Antibody Fv edits against UPF0346 protein AMD00_10415

Target, UPF0346 protein AMD00_10415 from Bacillales: MNQSFYSYVQTFRGGGKNDEKSMFAEAAFHDHSFPKQSTDFHILSRYIEEKVDEEMSARVFDELWYLYELKYN

Starting antibody Fv: VH: QVQLQQSGAEVKKPGESLKISCEASGYDFNSSFIGWVRQMPGKGLEWMGIIYPGYSETRYSPPFQGQVTITADRSITTAYLEWSSLKASDTAMYYCARHDFEQPFKGLDPWGQGTLVTVSS VL: DIQMTQSPDSLAVSLGERATINCESSQTLLNSARNKNYLAWYQQKPGQPPKLLISWGSTRESGVPDRFSGSGSGTSFTLTISSLQAEDVAVYYCQQTLSTIRTFGQGTRLEIK

Computed backbone of the complex, before any changes:
């Protein structure tokens, strides 16, 4: 089964407060509106830009997206 | 100063193995992506694949999947491109190139100087 | 897989004149939420590695002369050299940077007429 971006991001939970990807993952986990099934960069990127959440910054999203694409295409 | 230094030119025979290197300096190796690009004689640039050394994640362009192996050694900040069995059609110039992990959609900068690989009987 | 097509394959332009190179992608490279195009341009002079000129469709890299400009959006992009200099003789490549499979255009060879 294809892994969604959300599911991949959840593997980063449990890091320290100095780990921006872990903080992003925790914020996404607590965001009940997050597009949990999406694998589409444009949908997810738009969500992050419109959400305007300090813990889910566009920069960290781009880093996580790139890692997701490397691992799962 | 950010630099990529590639290993020297190689002259090989079909069937031989080869591992060429790309040594990085002047930046955090674990926060960069290293890509490999082939340029056959008189031809254009072809994207071969990429590695993120921080997590040792790789992705290959379809024509190169299963044909080469991209690896990295974080302890000496070096990425590698490896063939288990060279073919004459592998004769080309090979470049490594980098982009910063924090700007993943930026173009590639810098580039290594290139490694010429010649495979002939 | 994102295909990149350049035109023309080659062109010759007189010194001081404008050179125009086109690049077309099989998919949109525009992130409309950010108004950013994920397209790069490179210059490769004989015997040298490629050199990055432009990122994000139109952002010149540090040290790149003002005569180089990138324009276009979505699927159609243009590299313009406003006043051709002798040192601009090279092959120029576009590259989409949206995917980690970062496909190049086939290249455009620029010569002095």
């Amino acid at each position: 089964m294809n892994q969604s971006f959300y599911s991949y991001v959840q593997t980063f939970r449990g890091g320290g407060k100095n780990d921006e990807k872990s903080m992003f993952a925790e914020a996404a986990f607590h965001d009940h509106s997050f597009p949990k099934q999406s694998t589409d960069f444009h949908i997810l990127s738009r969500y992050i830009e419109e959400k305007v959440d300090e813990e889910m910054s566009a920069r960290v999203f781009d880093e996580l997206w790139y890692l997701y694409e490397l691992k799962y295409n | 100063q950010v630099q990529l230094q590639q290993s020297g030119a190689e002259v090989k025979k079909p069937g031989e193995s080869l591992k060429i290197s790309c040594e990085a300096s002047g930046y955090d190796f674990n926060s960069s992506f290293i890509g490999w690009v082939r340029q056959m004689p008189g031809k254009g640039l072809e994207w071969m694949g990429i590695i993120y050394p921080g997590y040792s994640e790789t992705r290959y362009s379809p024509p190169f999947q299963g044909q080469v192996t991209i690896t990295a050694d974080r302890s000496i900040t070096t990425a590698y491109l490896e063939w288990s069995s060279l073919k004459a059609s592998d004769t080309a110039m090979y470049y490594c190139a980098r982009h910063d992990f924090e700007q993943p959609f930026k173009g590639l900068d810098p580039w290594g100087q290139g490694t010429l690989v010649t495979v002939s009987s | 897989d994102i295909q990149m097509t350049q035109s023309p394959d080659s062109l010759a332009v007189s010194l001081g004149e404008r050179a125009t190179i086109n690049c077309e992608s099989s998919q949109t490279l525009l992130n409309s939420a950010r108004n950013k195009n994920y397209l790069a341009w490179y210059q490769q002079k004989p015997g040298q590695p490629p050199k990055l000129l432009i990122s994000w469709g139109s952002t010149r890299e540090s040290g790149v002369p003002d005569r180089f400009s990138g324009s276009g959006s979505g699927t159609s992009f243009t590299l313009t050299i406003s006043s051709l200099q002798a040192e601009d003789v090279a092959v120029y490549y576009c590259q989409q940077t949206l995917s980690t499979i970062r496909t190049f255009g086939q290249g455009t060879r620029l010569e002095i007429k």

The site was largely helical. Phe41, Tyr66, Leu67 and Leu70 offered nonpolar surface among the acidic Glu49, Asp62, Glu63 and Glu69. Residues without a prefix belong to the target, while H: and L: mark the binder's heavy and light chains. Numbering is sequential along each chain and follows no antibody scheme.

Every structure and binding outcome here came from computational prediction, not measurement. Each mutant was built on the best design so far, the incumbent, and compared with it.

The first mutant, H:P104Y in CDR-H3, ranked lower than the starting design. The proline had rested against Asp62 and Tyr66. Tyrosine kept Tyr66 and hydrogen-bonded to Glu69, but left Asp62, and the salt bridge from H:Arg59 to Glu69 disappeared along with other contacts. The large ring may have disturbed its neighbours.

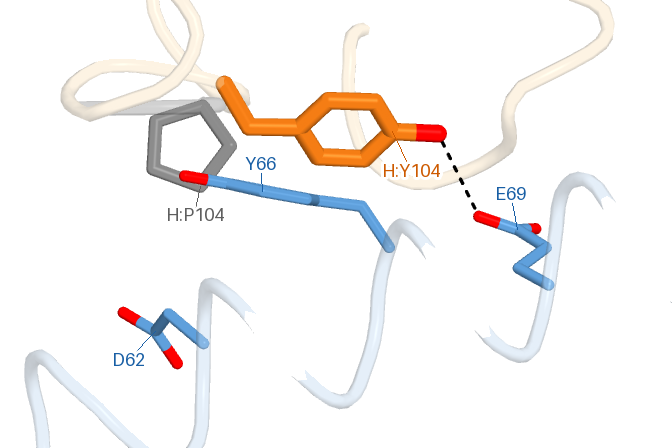
H:P104Y with Asp62, Tyr66 and Glu69, showing the old side chain in gray, the new one in orange and target residues in blue. Here and below, any dashes link polar atoms that lie close in one sampled model; the discussion ignores those that don't recur across predictions.

With L:Y38W in CDR-L1, predicted affinity fell. Tryptophan lay against Phe41 as tyrosine had, while nearby L:Ala33 lost touch with Arg46. The wider indole found no new partner and perhaps nudged the loop aside.

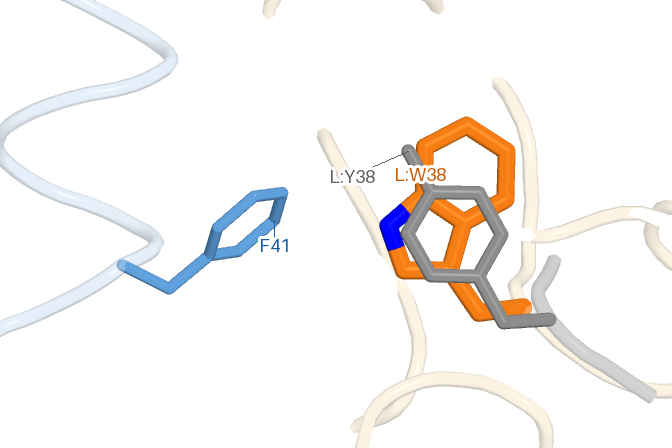
L:Y38W beside Phe41.

L:L98F in CDR-L3 was predicted to be tolerated, with no gain. Leucine and phenylalanine both packed against Phe41, so an aromatic pairing seemed to offer nothing extra. H:Arg59 also slipped off Leu70. The starting design remained the incumbent.

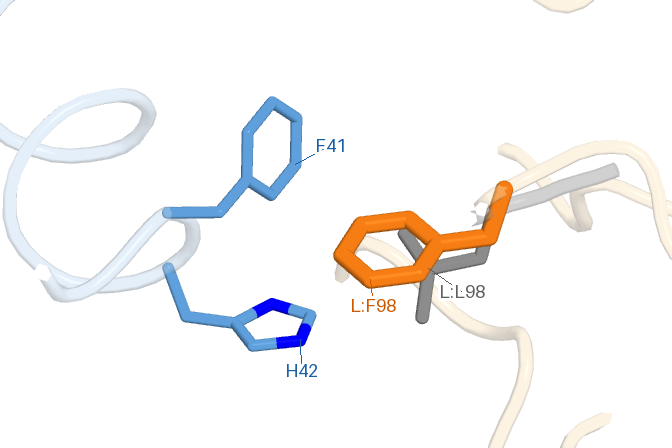
L:L98F with Phe41 and His42.

H:F101S in CDR-H3 was predicted to boost binding and became the incumbent. Phenylalanine had touched Lys21, Glu63 and Leu67, whereas serine touched only Glu63. H:Phe33 picked up Leu67, although H:His99 lost its hydrogen bond to Tyr66. A small polar group plausibly suited these charged surroundings better than a hydrophobic ring, and in later models the serine hydrogen-bonded to Glu63.

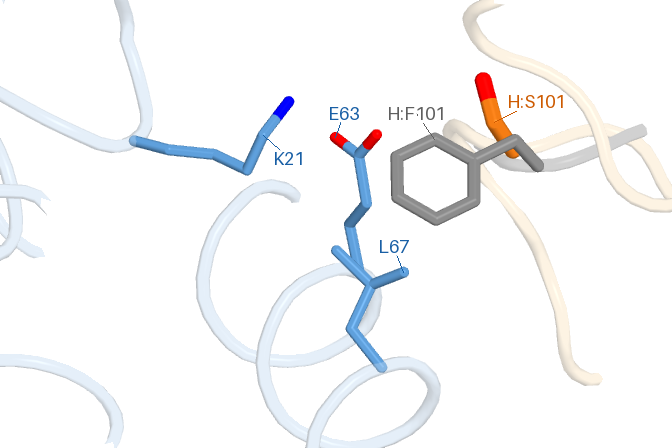
H:F101S with Lys21, Glu63 and Leu67.

The modelled interface improved again with H:E102R + L:R102A, and both CDR3 edits were carried forward. H:Glu102 had leaned on the target's Arg59, which the new arginine only grazed. L:Arg102 had by then been barely reaching Tyr66, and alanine made no lasting contact. These changes explained little. Later models showed H:Arg102 in a salt bridge with Glu20, a possible benefit, but neither edit was tested alone.

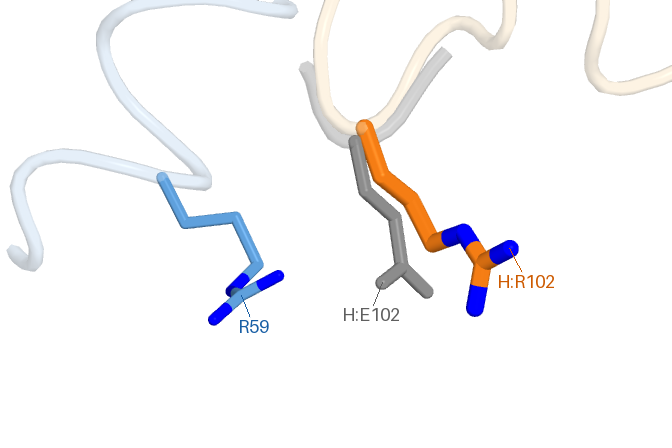
H:E102R near the target's Arg59.

Predicted affinity fell sharply with L:N31Q + L:Y38R, both in CDR-L1. Glutamine kept the asparagine's hydrogen bond to Ser45 and added one to Glu49, while arginine traded the tyrosine's packing on Phe41 for a salt bridge with Asp62. L:Ala33 lost Arg46. The new polar contacts may not have repaid the lost packing, though this mutant could not separate the two edits.

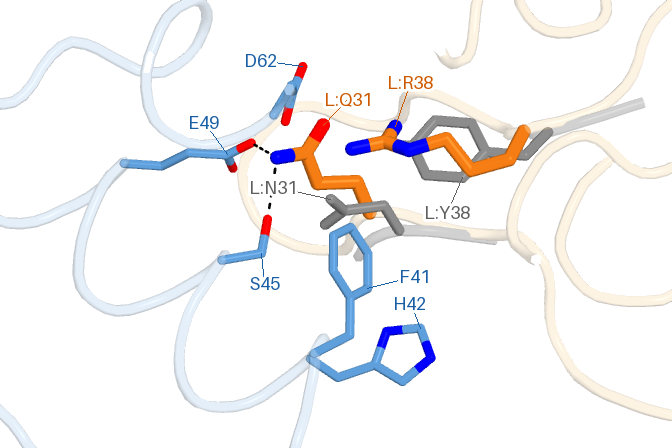
L:N31Q + L:Y38R with Phe41, His42, Ser45, Glu49 and Asp62.

H:H99I in CDR-H3 ranked higher and joined the incumbent. The histidine, no longer hydrogen-bonded, had only brushed Tyr66, whereas isoleucine packed against it. A branched hydrocarbon probably made a better neighbour for the aromatic ring than a polar group without a partner.

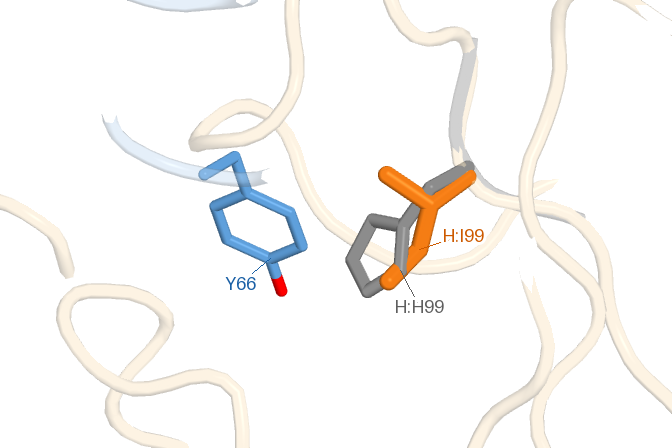
H:H99I beside Tyr66.

H:R59N in CDR-H2 left predicted affinity about the same and was not kept. Arginine had formed a salt bridge with Glu69 and a hydrogen bond with Asn73. The shorter asparagine gave up the bridge, lay against Leu70 and bonded to the Asn73 backbone, apparently an even trade.

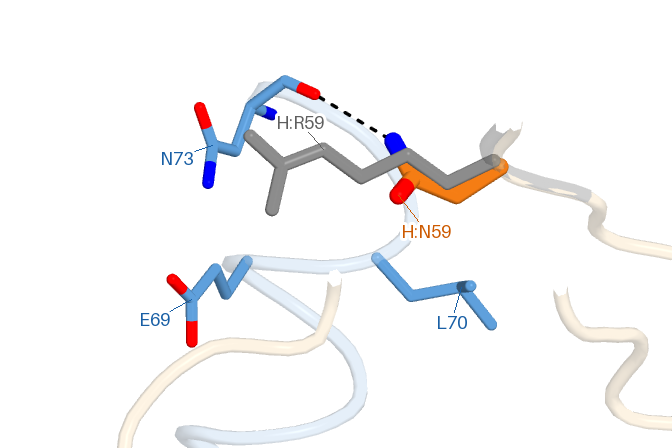
H:R59N with Glu69, Leu70 and Asn73.

H:F33W in CDR-H1 was predicted to diminish binding. Both rings contacted Tyr66, Leu67 and Leu70, but with tryptophan H:Ser101 lost its hold on Glu63 and H:Glu57 no longer packed against Lys71. Phenylalanine probably filled this space already, so that added bulk displaced the adjacent loops.

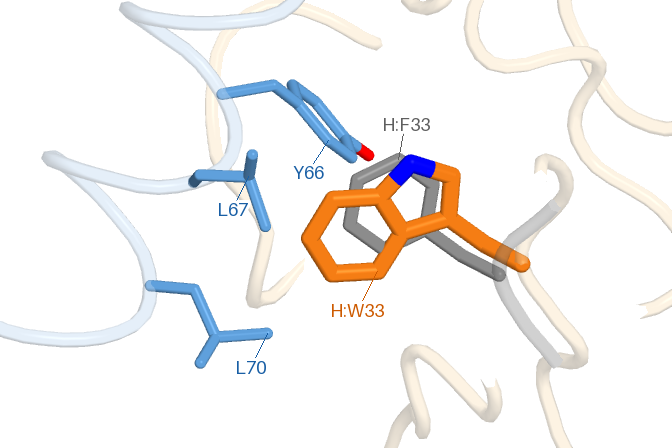
H:F33W with Tyr66, Leu67 and Leu70.

The mutant L:L98Y ranked level with the incumbent and was set aside. Tyrosine took over the leucine's contact with Phe41, and its hydroxyl found no target partner, echoing the phenylalanine result.

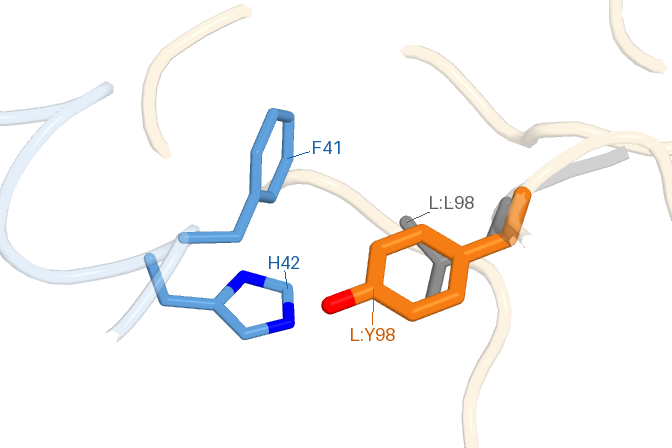
L:L98Y with Phe41 and His42.

H:Q103S in CDR-H3 was predicted to be neutral and was not adopted. Neither glutamine nor serine made steady contact with the target, so shortening the side chain presumably had little to affect.

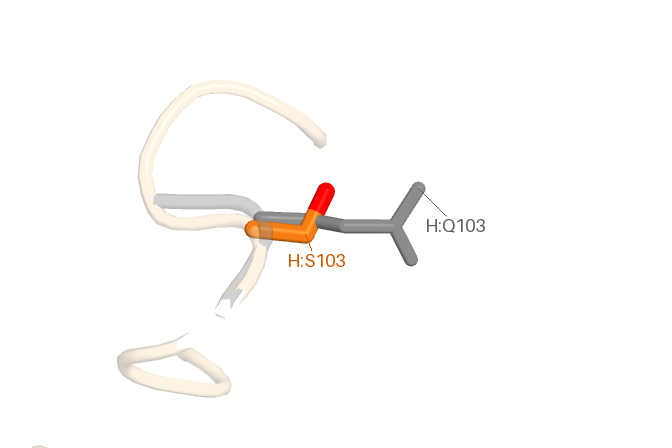
H:Q103S, with no target residue close enough to be drawn.

For L:T100V in CDR-L3, the modelled interface neither improved nor deteriorated, and threonine stayed. Valine, similar in shape, preserved the packing against Tyr66, Glu69 and Leu70. The hydrogen bond to Glu69 survived because it came from the binder's backbone, suggesting that the hydroxyl was dispensable. H:Arg59 lost its salt bridge without evident cost.

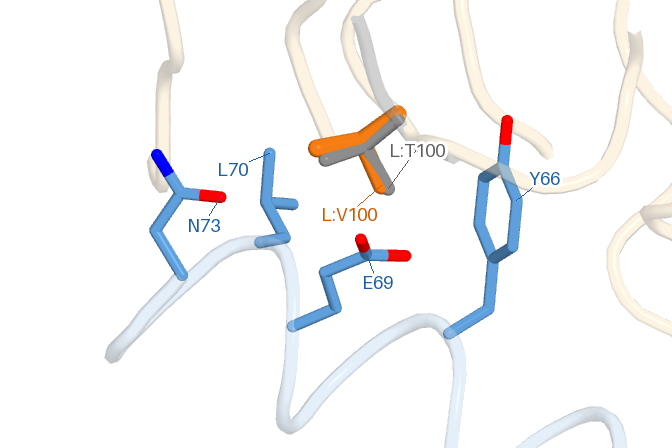
L:T100V with Tyr66, Glu69, Leu70 and Asn73.

L:L98H also left the ranking essentially unchanged, so leucine was retained. Histidine packed against Phe41 in its place, showing that the model accepted even a polar ring here. The salt bridge from H:Arg102 to Glu20 vanished, which cautions against giving that bridge much weight.

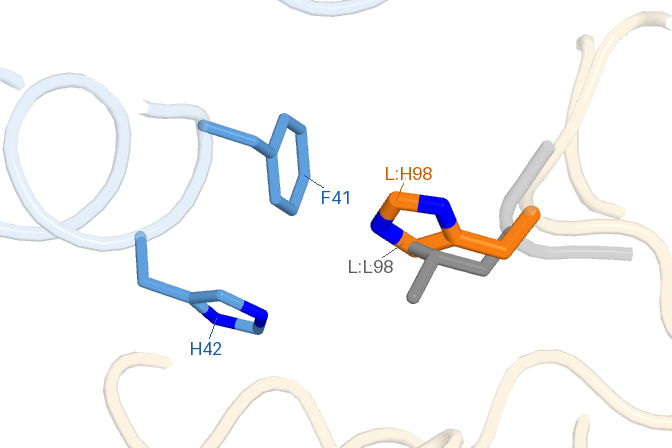
L:L98H with Phe41 and His42.

H:S101F + L:S32K was predicted to be severely damaging. The restored phenylalanine returned to Lys21, Glu63 and Leu67 at the cost of the serine's hydrogen bond to Glu63, and H:Ile99 came off Tyr66. In CDR-L1, lysine lost the hydrogen bond that L:Ser32 had made to Arg46 and found no steady contact, perhaps through repulsion between like charges. The earlier gain from H:F101S suggested that the reversal contributed, but the lysine's share remained unknown.

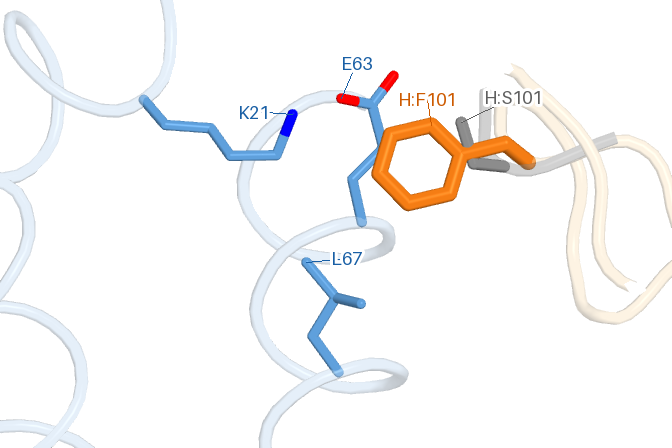
H:S101F with Lys21, Glu63 and Leu67.

Predicted affinity held steady with H:R59L, which was not carried forward. Leucine replaced the arginine's polar bonds to Glu69 and Asn73 with packing against Leu70 and Asn73, and L:Ser99 lost its hydrogen bond to Glu69. Together with the asparagine mutant, this suggested that the position did not need a charge.

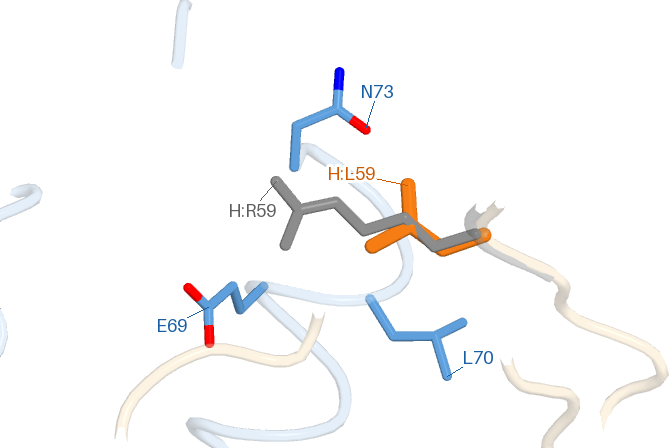
H:R59L with Glu69, Leu70 and Asn73.

On its own, L:Y38R was predicted to be tolerated, and the incumbent stood. This time arginine lay against Phe41 as tyrosine had, with no bridge to Asp62. L:Leu98 lost Phe41, while L:Arg34 gained Ala58. The earlier steep fall therefore probably came from L:N31Q or from the combination, although the incumbent had since acquired H:H99I.

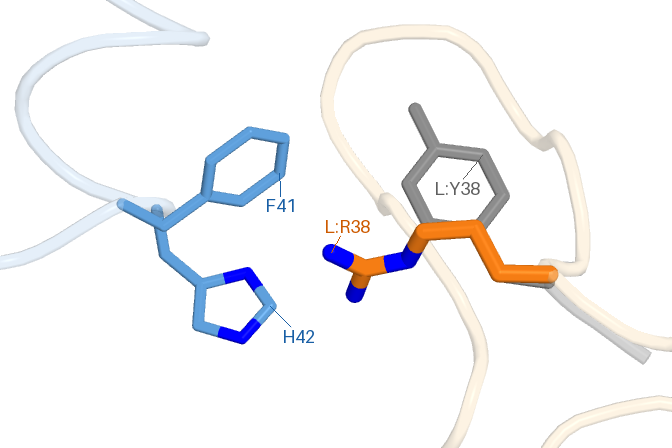
L:Y38R with Phe41 and His42.

H:P104V ranked about the same as the incumbent and was not kept. Valine reproduced the proline's packing against Asp62 and Tyr66. Elsewhere H:Ile50 gained Leu70 and H:Ser101 lost its hydrogen bond to Glu63. Set beside the tyrosine mutant, this suggested that compact size mattered more than the proline ring itself.

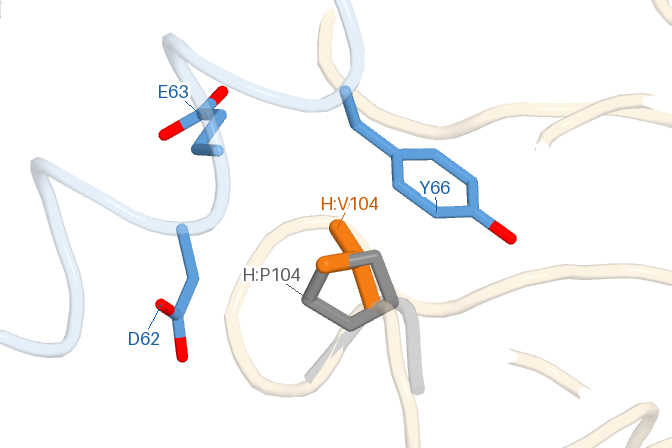
H:P104V with Asp62, Glu63 and Tyr66.

The best design overall carried H:H99I + H:F101S + H:E102R + L:R102A. It ranked far higher than the start, and its interface was predicted with confidence.

Final design: VH: QVQLQQSGAEVKKPGESLKISCEASGYDFNSSFIGWVRQMPGKGLEWMGIIYPGYSETRYSPPFQGQVTITADRSITTAYLEWSSLKASDTAMYYCARIDSRQPFKGLDPWGQGTLVTVSS VL: DIQMTQSPDSLAVSLGERATINCESSQTLLNSARNKNYLAWYQQKPGQPPKLLISWGSTRESGVPDRFSGSGSGTSFTLTISSLQAEDVAVYYCQQTLSTIATFGQGTRLEIK

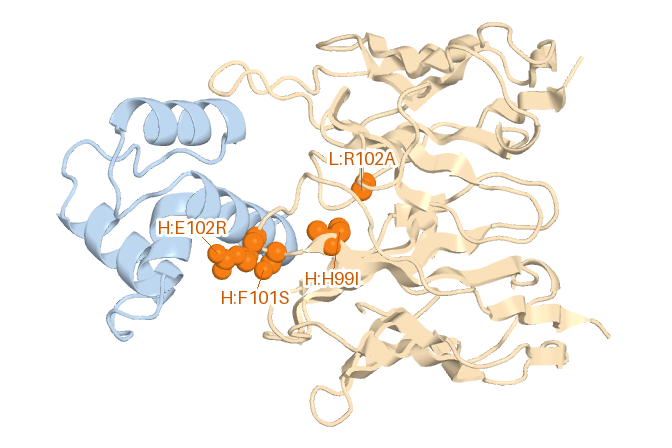
The whole final complex, with the target in pale blue, the binder in pale orange and the side chains that differ from the start as orange spheres.

Overall, the predictions favored close nonpolar packing around Tyr66, Leu67 and Leu70, with phenylalanine at H:33, isoleucine at H:99, proline or valine at H:104, and threonine or valine at L:100. Beside Glu63 they favored a small polar serine at H:101. Arginine at H:102 and alanine at L:102 were supported only as a pair. H:Tyr52, H:Tyr55, H:Glu57 and H:Phe105 also held the target, but were never varied.

On the light-chain side, the favored models kept Phe41 covered, with tyrosine or arginine at L:38 and leucine or any of the rings tried at L:98. They retained short hydrogen-bonding side chains at L:31 and L:32 for Ser45 and Arg46, and the salt bridges from L:Arg34 to Glu49 and Asp62. H:59 and H:103 accepted the substitutions tried. The predictions argued against large rings at H:101 and H:104 and against tryptophan at H:33 or L:38. They also counselled caution over longer side chains at L:31 and L:32, each seen only in a double mutant that ranked far lower.